Tuning an antibody against a Bacillaceae cytoplasmic protein

The target, a cytoplasmic protein from Bacillaceae: MENHVKKAHRFSLNNRKDLEKDTICGCFYCLKIFSPVEITEWWDNEDTAVCPHCGIDSVIGESSGFPITKMFLKEMHKERF

The starting antibody Fv, numbered sequentially along each chain: VH: EVQLVQSGAEVKKPGASVKVSCKASGYTFTGSMIYWVRQAPGQGLEWIGEINTDGEFTNFNEKFKSRATLTVDTSTSTAYLELSSLRSEDTAVYYCARRRPQDYWGQGTLVTVSS VL: DIQMTQSPSSLSASVGDRVTITCKASQNIFSELAWFQQKPGKAPKGLIYSASSLQSGVPSRFSGSGSGTDFTLTISSLQPEDFATYYCQQTYKLLWTFGQGTKVEIK

This is the structural model for those sequences.
């Protein structure tokens, strides 16, 4: 359980190609769930999403294979932050 | 030009409350996080808490959680810090800031708490 | 909480000198460290994020390095306008703690 949450964090890095194909994503800092089309800022040579709601590079999309739910995002928040 | 303009200096007695405003301009207010930091005279920086611009996410330094309230008014692009039950050790300059996409700080608001 | 310890507490240097300020974290923060400059009577100004990434508009004489627990801010050739107090801040884990500051005085 905890090991899966730690593994999920890597999907918040260099995730542009995956997010461009996703229909839902979430931020595990501010816990917002939203459409990837709202993302306007990218870091790491324009490849890592920045959350449009809080400005933290903590966005994970459905293509990661992890549930994009408030509960899971809270678990990621507690583990990472 | 991005600006965060804070309300003016305040002098308060112990036990009172203060509400500091932070008006943003020059950027789209939604989609950001506003942070609050204070600096007591001659001291370093102390993080108080943060709020996203829709007001639905807040996070606090536990030291302030019982006395601090963070709010936003999106119609005026203004964030607020209210600190209650003031003590003399709350005397400080209070800053609002937006860290991303670029770092911008308000000019600071001196709050003096004296009997 | 992650404690951030800066050294030295203060220093005096001449225009043109290379100045080095260090910041030590009480635990691994990877590269999640920012540097700020604060001039007397002014708000802090961000210089560096992610340990080594220069903020927009910051002169290239400023640089940051390090990872893990040990970090350094370097000013390659000190200018008169660099008289200030410098703060590090860890951005890895809540609370977003600051170092105690390093005051740089120009001789």
């Amino acid at each position: 359980m905890e090991n899966h949450v730690k593994k999920a964090h890597r999907f918040s890095l260099n995730n542009r190609k995956d997010l461009e194909k996703d229909t839902i994503c979430g931020c595990f800092y501010c816990l917002k769930i939203f459409s990837p089309v709202e993302i306007t800022e990218w870091w790491d040579n324009e490849d890592t999403a920045v959350c449009p709601h809080c400005g933290i590079d903590s966005v994970i999309g459905e293509s990661s294979g992890f549930p994009i739910t408030k509960m899971f995002l809270k678990e990621m928040h507690k583990e990472r932050f | 030009e991005v600006q965060l303009v804070q309300s003016g200096a305040e002098v308060k007695k112990p036990g009172a409350s203060v509400k500091v405003s932070c008006k943003a301009s020059g950027y789209t207010f939604t989609g950001s996080m506003i942070y609050w930091v204070r600096q007591a005279p001659g001291q370093g920086l102390e993080w108080i808490g943060e709020i996203n611009t829709d007001g639905e996410f807040t996070n606090f330094n536990e030291k302030f959680k019982s006395r601090a309230t963070l709010t936003v008014d999106t119609s005026t692009s203004t964030a607020y810090l209210e600190l209650s039950s003031l003590r003399s050790e709350d005397t400080a300059v209070y800053y609002c800031a937006r860290r991303r996409p670029q770092d911008y700080w308000g000019q600071g608001t001196l709050v003096t708490v004296s009997s | 909480d992650i404690q951030m310890t800066q050294s030295p507490s203060s220093l005096s240097a001449s225009v043109g000198d290379r100045v080095t300020i260090t910041c030590k974290a009480s635990q691994n923060i990877f590269s999640e460290l920012a540097w700020f400059q604060q001039k007397p009577g002014k708000a802090p100004k961000g210089l560096i994020y992610s340990a080594s990434s220069l903020q927009s508009g910051v002169p290239s004489r400023f640089s940051g390095s390090g990872s893990g627990t040990d970090f350094t801010l370097t000013i390659s050739s000190l200018q008169p306008e660099d008289f200030a107090t410098y703060y590090c801040q860890q951005t890895y884990k809540l609370l977003w703690t600051f170092g105690q500051g390093t005051k740089v005085e120009i001789k």

Every structure and effect here is computed by prediction, not measured.

Problem: This mutant has threonine in place of heavy-chain Gly31, leucine in place of heavy-chain Met33 and lysine in place of light-chain Glu32. Gly31 grazes target Pro52 and His53, Met33 rests on target Tyr29 and Cys54, and Glu32 brushes target Arg80. Is it a stronger binder than the starting design?

Solution: Yes, it is predicted to be far stronger, and all three substitutions carry forward. The Thr31 and Leu33 backbones hydrogen-bond to target His53, and the new lysine forms a salt bridge with target Asp57. Any of these could contribute.

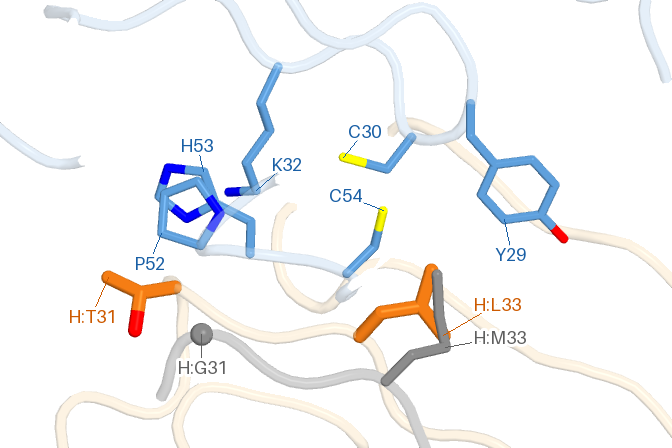
Heavy-chain Thr31 and Leu33 near target His53 and Cys54, with old side chains gray, new ones orange and the target blue. These views use one predicted model apiece and draw its polar contacts as dashes; a bond that most other predictions lack is treated as absent in the text.

Problem: Heavy-chain Ser32 grazes target His53, heavy-chain Phe57 lies against target Tyr29, Cys30, Leu31 and His77, and light-chain Tyr49 against target Trp43. What's the likely effect of threonine, methionine and leucine in their respective places?

Solution: Likely a loss in binding. Met57 keeps only target Cys30 and Leu31, and Leu49 has no steady partner. Losing either aromatic ring could explain it.

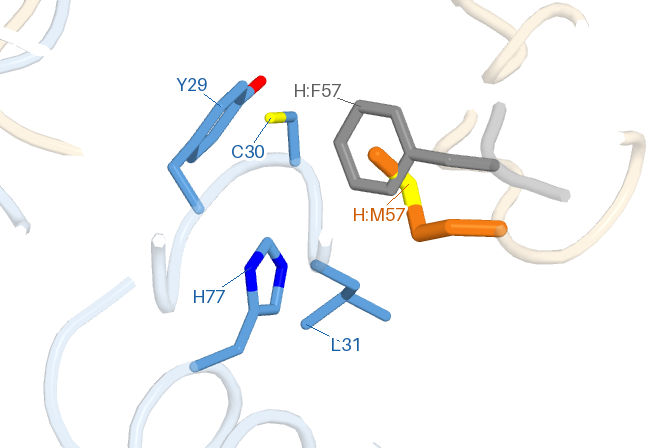
Methionine in place of heavy-chain Phe57, near target Tyr29 and His77.

Problem: Heavy-chain Asn52 hydrogen-bonds to the target Cys30 backbone, heavy-chain Phe57 covers the patch around target Tyr29, and light-chain Tyr92 contacts target Arg80. Would alanine, arginine and leucine, respectively, disrupt binding?

Solution: Yes, predicted binding falls sharply. Leu92 preserves the contacts, but Ala52 loses its bond and Arg57 only skims the patch, which probably suits a ring better than a charge.

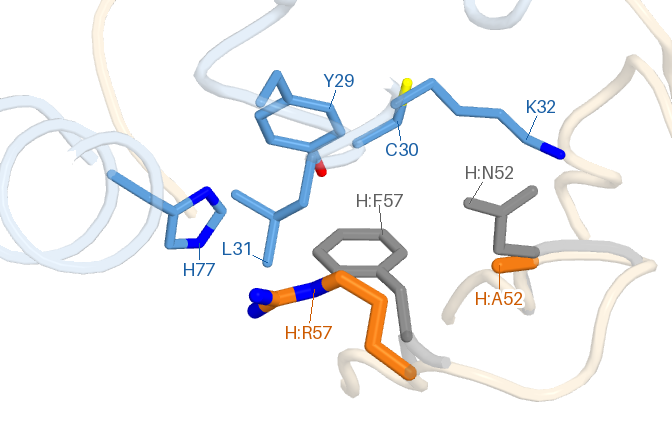
Heavy-chain Ala52 and Arg57 near target Tyr29, Cys30 and His77.

Problem: Light-chain Lys32 pairs with target Asp57, though it also sits near the positive target Arg80. Could leucine in its place give a tighter hold?

Solution: No, the modelled hold is far looser. Leucine merely brushes target Trp43 and Asp57. This lone substitution suggests that the salt bridge outweighs any repulsion from Arg80.

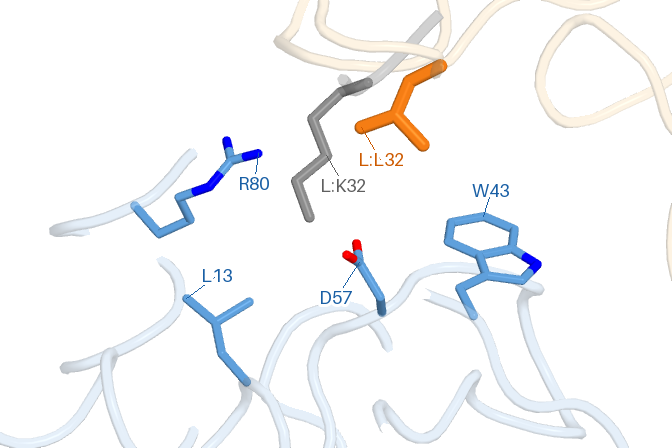
Leucine in place of light-chain Lys32, near target Asp57 and Arg80.

Problem: Consider serine in place of heavy-chain Glu56, tyrosine in place of light-chain Lys32 and isoleucine in place of light-chain Tyr92. The old residues contact target Lys70, Asp57 and Arg80, respectively. Does this raise, lower or preserve binding?

Solution: It greatly lowers predicted binding. The salt bridges to target Lys70 and Asp57 vanish, Tyr32 takes over from Tyr92 in leaning on target Arg80, and heavy-chain contacts rearrange. The missing lysine is again a plausible cause.

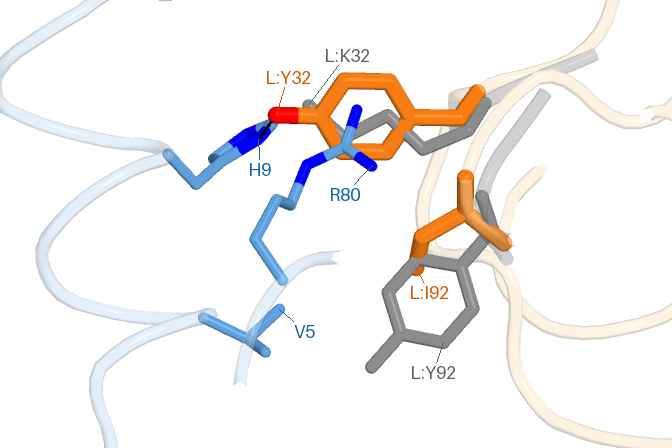
Light-chain Tyr32 and Ile92 near target Arg80, with the old binder overlaid on the new pose.

Problem: Heavy-chain Leu33 touches target Cys54 and bonds backbone to backbone with His53, while light-chain Tyr49 meets target Trp43. With valine in place of Leu33 and leucine in place of Tyr49, is the mutant stronger than the best design so far?

Solution: No, it is predicted to be weaker. Both nonpolar contacts survive, but the bond to target His53 goes. Leu49 has now appeared in two weaker mutants, so valine may not be responsible.

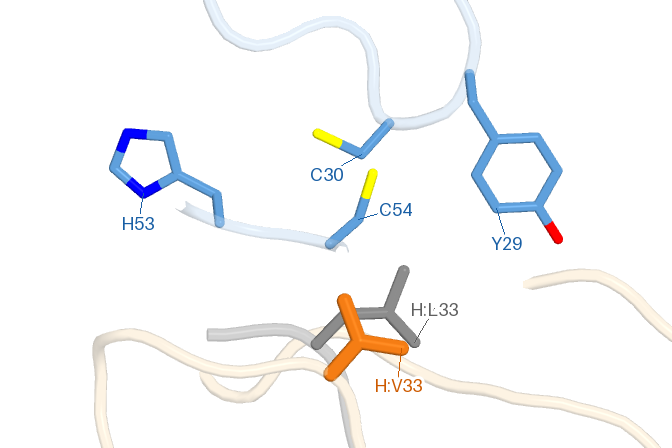
Valine in place of heavy-chain Leu33, near target His53 and Cys54.

Problem: Light-chain Lys32 pairs with target Asp57, and light-chain Ser50 touches target Trp43. What's the likely effect of arginine in place of Lys32 and lysine in place of Ser50?

Solution: Likely no real change, so neither is kept. Arginine retains the salt bridge, and Lys50 adds bridges to target Asp44 and Asp57. Several heavy-chain contacts fade, perhaps offsetting the additions.

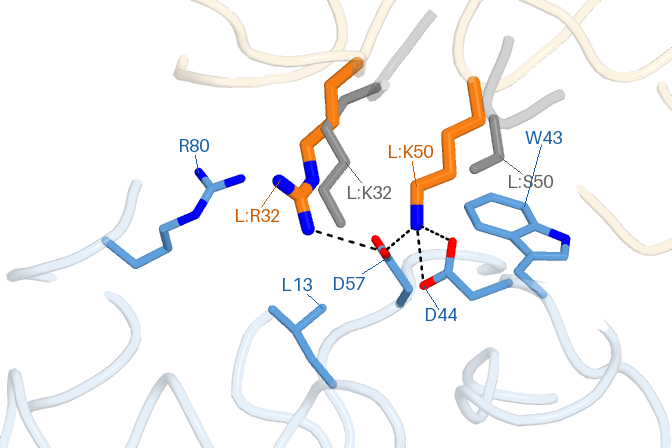
Light-chain Arg32 and Lys50 near target Trp43, Asp44 and Asp57.

Problem: Heavy-chain Phe57 spans target Tyr29, Cys30, Leu31 and His77. Would leucine in its place disrupt binding?

Solution: No, predicted binding looks undisturbed, and phenylalanine stays. Leucine still reaches target Tyr29 and His77, suggesting that nonpolar bulk against those rings matters more than being aromatic.

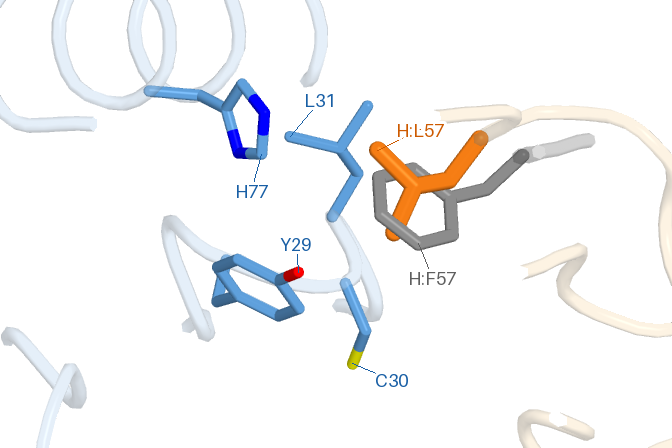
Leucine in place of heavy-chain Phe57, near target Tyr29 and His77.

Problem: Heavy-chain Asn52 hydrogen-bonds to the backbone of target Cys30. Could glutamate in its place tighten the hold?

Solution: No, the computed hold stays similar, and asparagine remains. Glutamate touches target Cys30 and His53 and pairs with target Lys32. However, heavy-chain Glu56 loses its bridge to target Lys70 and nearby hydrogen bonds disappear, so the trade may be even.

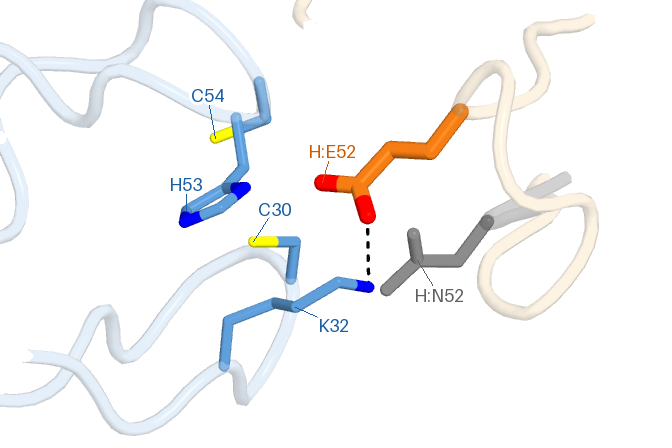
Glutamate in place of heavy-chain Asn52, near target Cys30 and Lys32.

Problem: Consider aspartate in place of heavy-chain Thr30, whose backbone hydrogen-bonds to target Lys32. Does it raise, lower or preserve binding?

Solution: It preserves predicted binding and is not adopted. Aspartate finds no lasting contact, so that hydrogen bond seems dispensable.

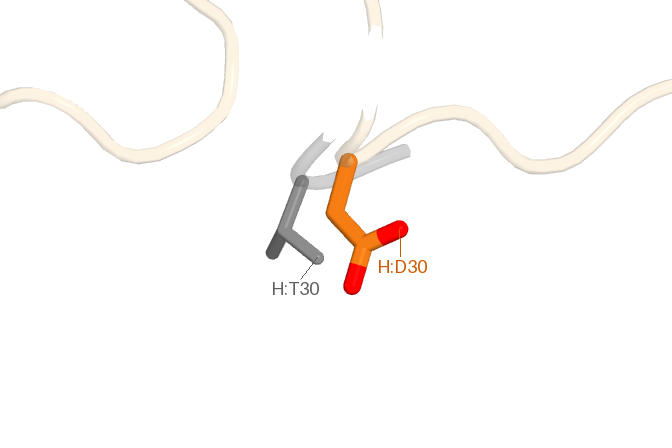
Aspartate in place of heavy-chain Thr30, with no target residue close enough to draw.

Problem: Heavy-chain Thr30 bonds to target Lys32, while heavy-chain Arg100 pairs with target Glu41 and lies against Cys54 and Gly55. Is a mutant with valine and glycine in their respective places a stronger binder?

Solution: No, it is expected to be weaker. Val30 keeps the backbone bond, but glycine gives up the salt bridge and most of the packing, making it the likelier cause. Light-chain Tyr49 picks up target Glu41, apparently without compensating.

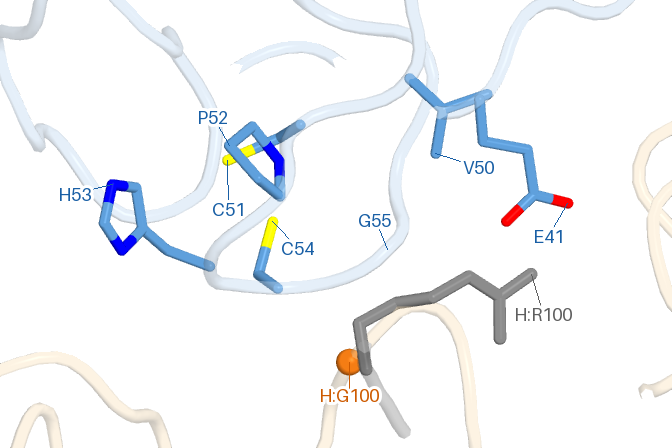
Glycine in place of heavy-chain Arg100, near target Glu41, Cys54 and Gly55.

Problem: Heavy-chain Leu33 contacts target His53 and Cys54, and light-chain Ser50 touches target Trp43. What's the likely effect of methionine in place of Leu33 and isoleucine in place of Ser50?

Solution: Likely a gain in binding, and this becomes the best design so far. The restored methionine reaches target Tyr29 while keeping both contacts, and isoleucine offers target Trp43 a greasier partner. Either could help, even though several neighboring heavy-chain hydrogen bonds lapse.

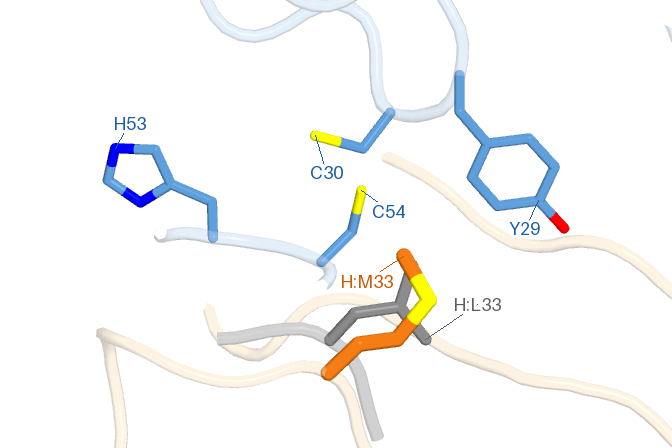
Methionine in place of heavy-chain Leu33, near target Tyr29, His53 and Cys54.

Problem: Heavy-chain Phe57 still covers target Tyr29, Cys30, Leu31 and His77. Would glycine in its place disrupt binding?

Solution: Yes, severely, by prediction. Glycine makes no stable contact, and heavy-chain Met33 loses target Tyr29 too. Hydrogen bonds return nearby but apparently cannot replace the nonpolar cover.

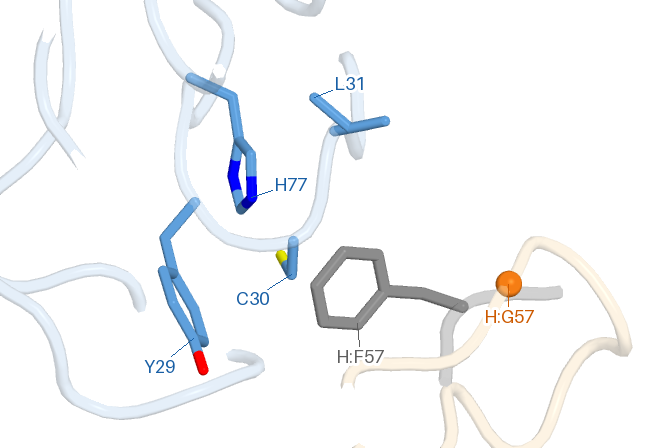
Glycine in place of heavy-chain Phe57, near target Tyr29, Cys30, Leu31 and His77.

Problem: Heavy-chain Thr31 grazes target Pro52 and His53, light-chain Lys32 pairs with target Asp57, and light-chain Leu94 rests on target Tyr29 and Phe81. Could arginine, aspartate and glycine, respectively, give a tighter hold?

Solution: No, the predicted hold is much looser. Arg31 remains peripheral. Asp32 pairs with target Arg80 but faces the like charge of Asp57, and Gly94 gives up its packing. Both light-chain substitutions probably hurt.

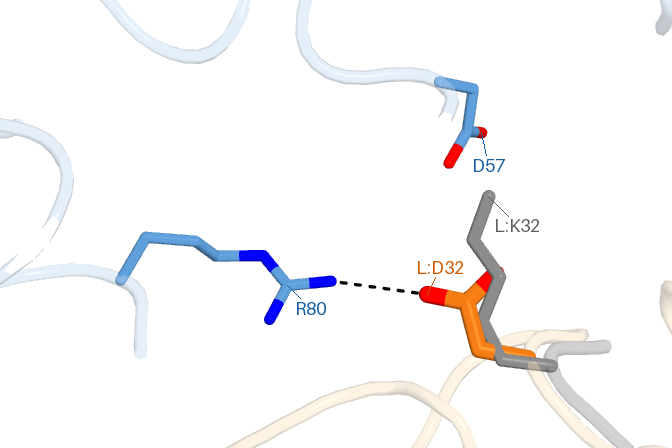
Aspartate in place of light-chain Lys32, near target Asp57 and Arg80.

Problem: Consider tyrosine in place of heavy-chain Met33, which contacts target Tyr29, His53 and Cys54, and isoleucine in place of light-chain Lys93, which skims target Glu79, Arg80 and Phe81. Does this raise, lower or preserve binding?

Solution: It lowers computed binding substantially. Ile93 makes only faint contact. Tyr33 loses the backbone bond to target His53, and heavy-chain Phe57 and Asn59 both lose target Tyr29. The rigid ring may crowd this site.

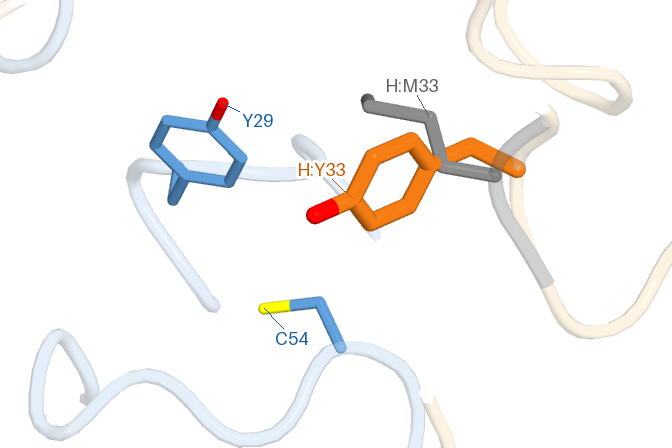
Tyrosine in place of heavy-chain Met33, near target Tyr29 and Cys54, with the old binder overlaid on the new pose.

Problem: Heavy-chain Ser32 lightly touches target His53. With proline in its place, is the mutant stronger than the best design so far?

Solution: Yes, it is predicted to be stronger, and proline is kept. It only grazes target Pro52 and His53, but heavy-chain Thr31 now settles against His53. Direct contacts explain little, though proline may stiffen the loop in a useful shape.

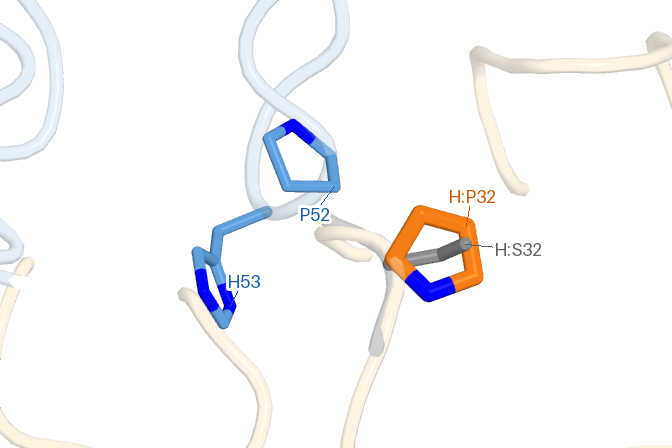
Proline in place of heavy-chain Ser32, near target Pro52 and His53.

That mutant is the best overall, predicted to bind far better than the start. It carries heavy-chain Thr31 and Pro32 with light-chain Lys32 and Ile50: VH: EVQLVQSGAEVKKPGASVKVSCKASGYTFTTPMIYWVRQAPGQGLEWIGEINTDGEFTNFNEKFKSRATLTVDTSTSTAYLELSSLRSEDTAVYYCARRRPQDYWGQGTLVTVSS VL: DIQMTQSPSSLSASVGDRVTITCKASQNIFSKLAWFQQKPGKAPKGLIYIASSLQSGVPSRFSGSGSGTDFTLTISSLQPEDFATYYCQQTYKLLWTFGQGTKVEIK

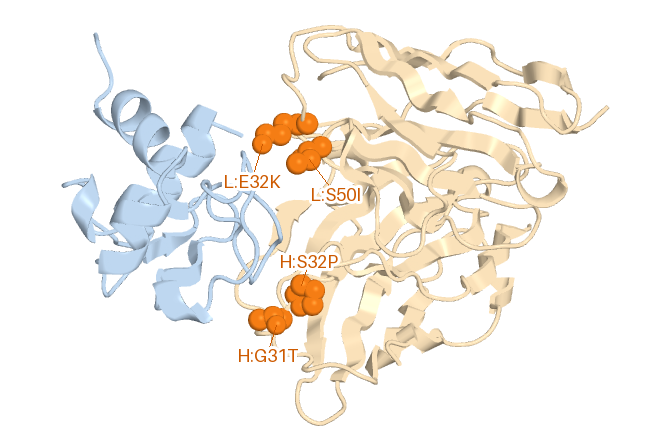
The final complex, with the target pale blue, the binder pale orange and side chains that differ from the start as orange spheres.

The predictions favor nonpolar cover around target Tyr29, His77 and Phe81, supplied by phenylalanine or leucine at heavy-chain 57, methionine at heavy-chain 33, and light-chain Leu94 and Trp96. They also favor a positive side chain at light-chain 32 for target Asp57, and proline at heavy-chain 32. With less certainty, they support heavy-chain Arg100 for target Glu41, and light-chain Tyr49 and Ile50 for target Trp43.

The clearest things to avoid are removing the positive charge at light-chain 32 and stripping the side chain from heavy-chain 57. Arginine at heavy-chain 57 and tyrosine at heavy-chain 33 also look risky, though neither is tested alone. New salt bridges from light-chain 50 or heavy-chain 52 bring no predicted gain.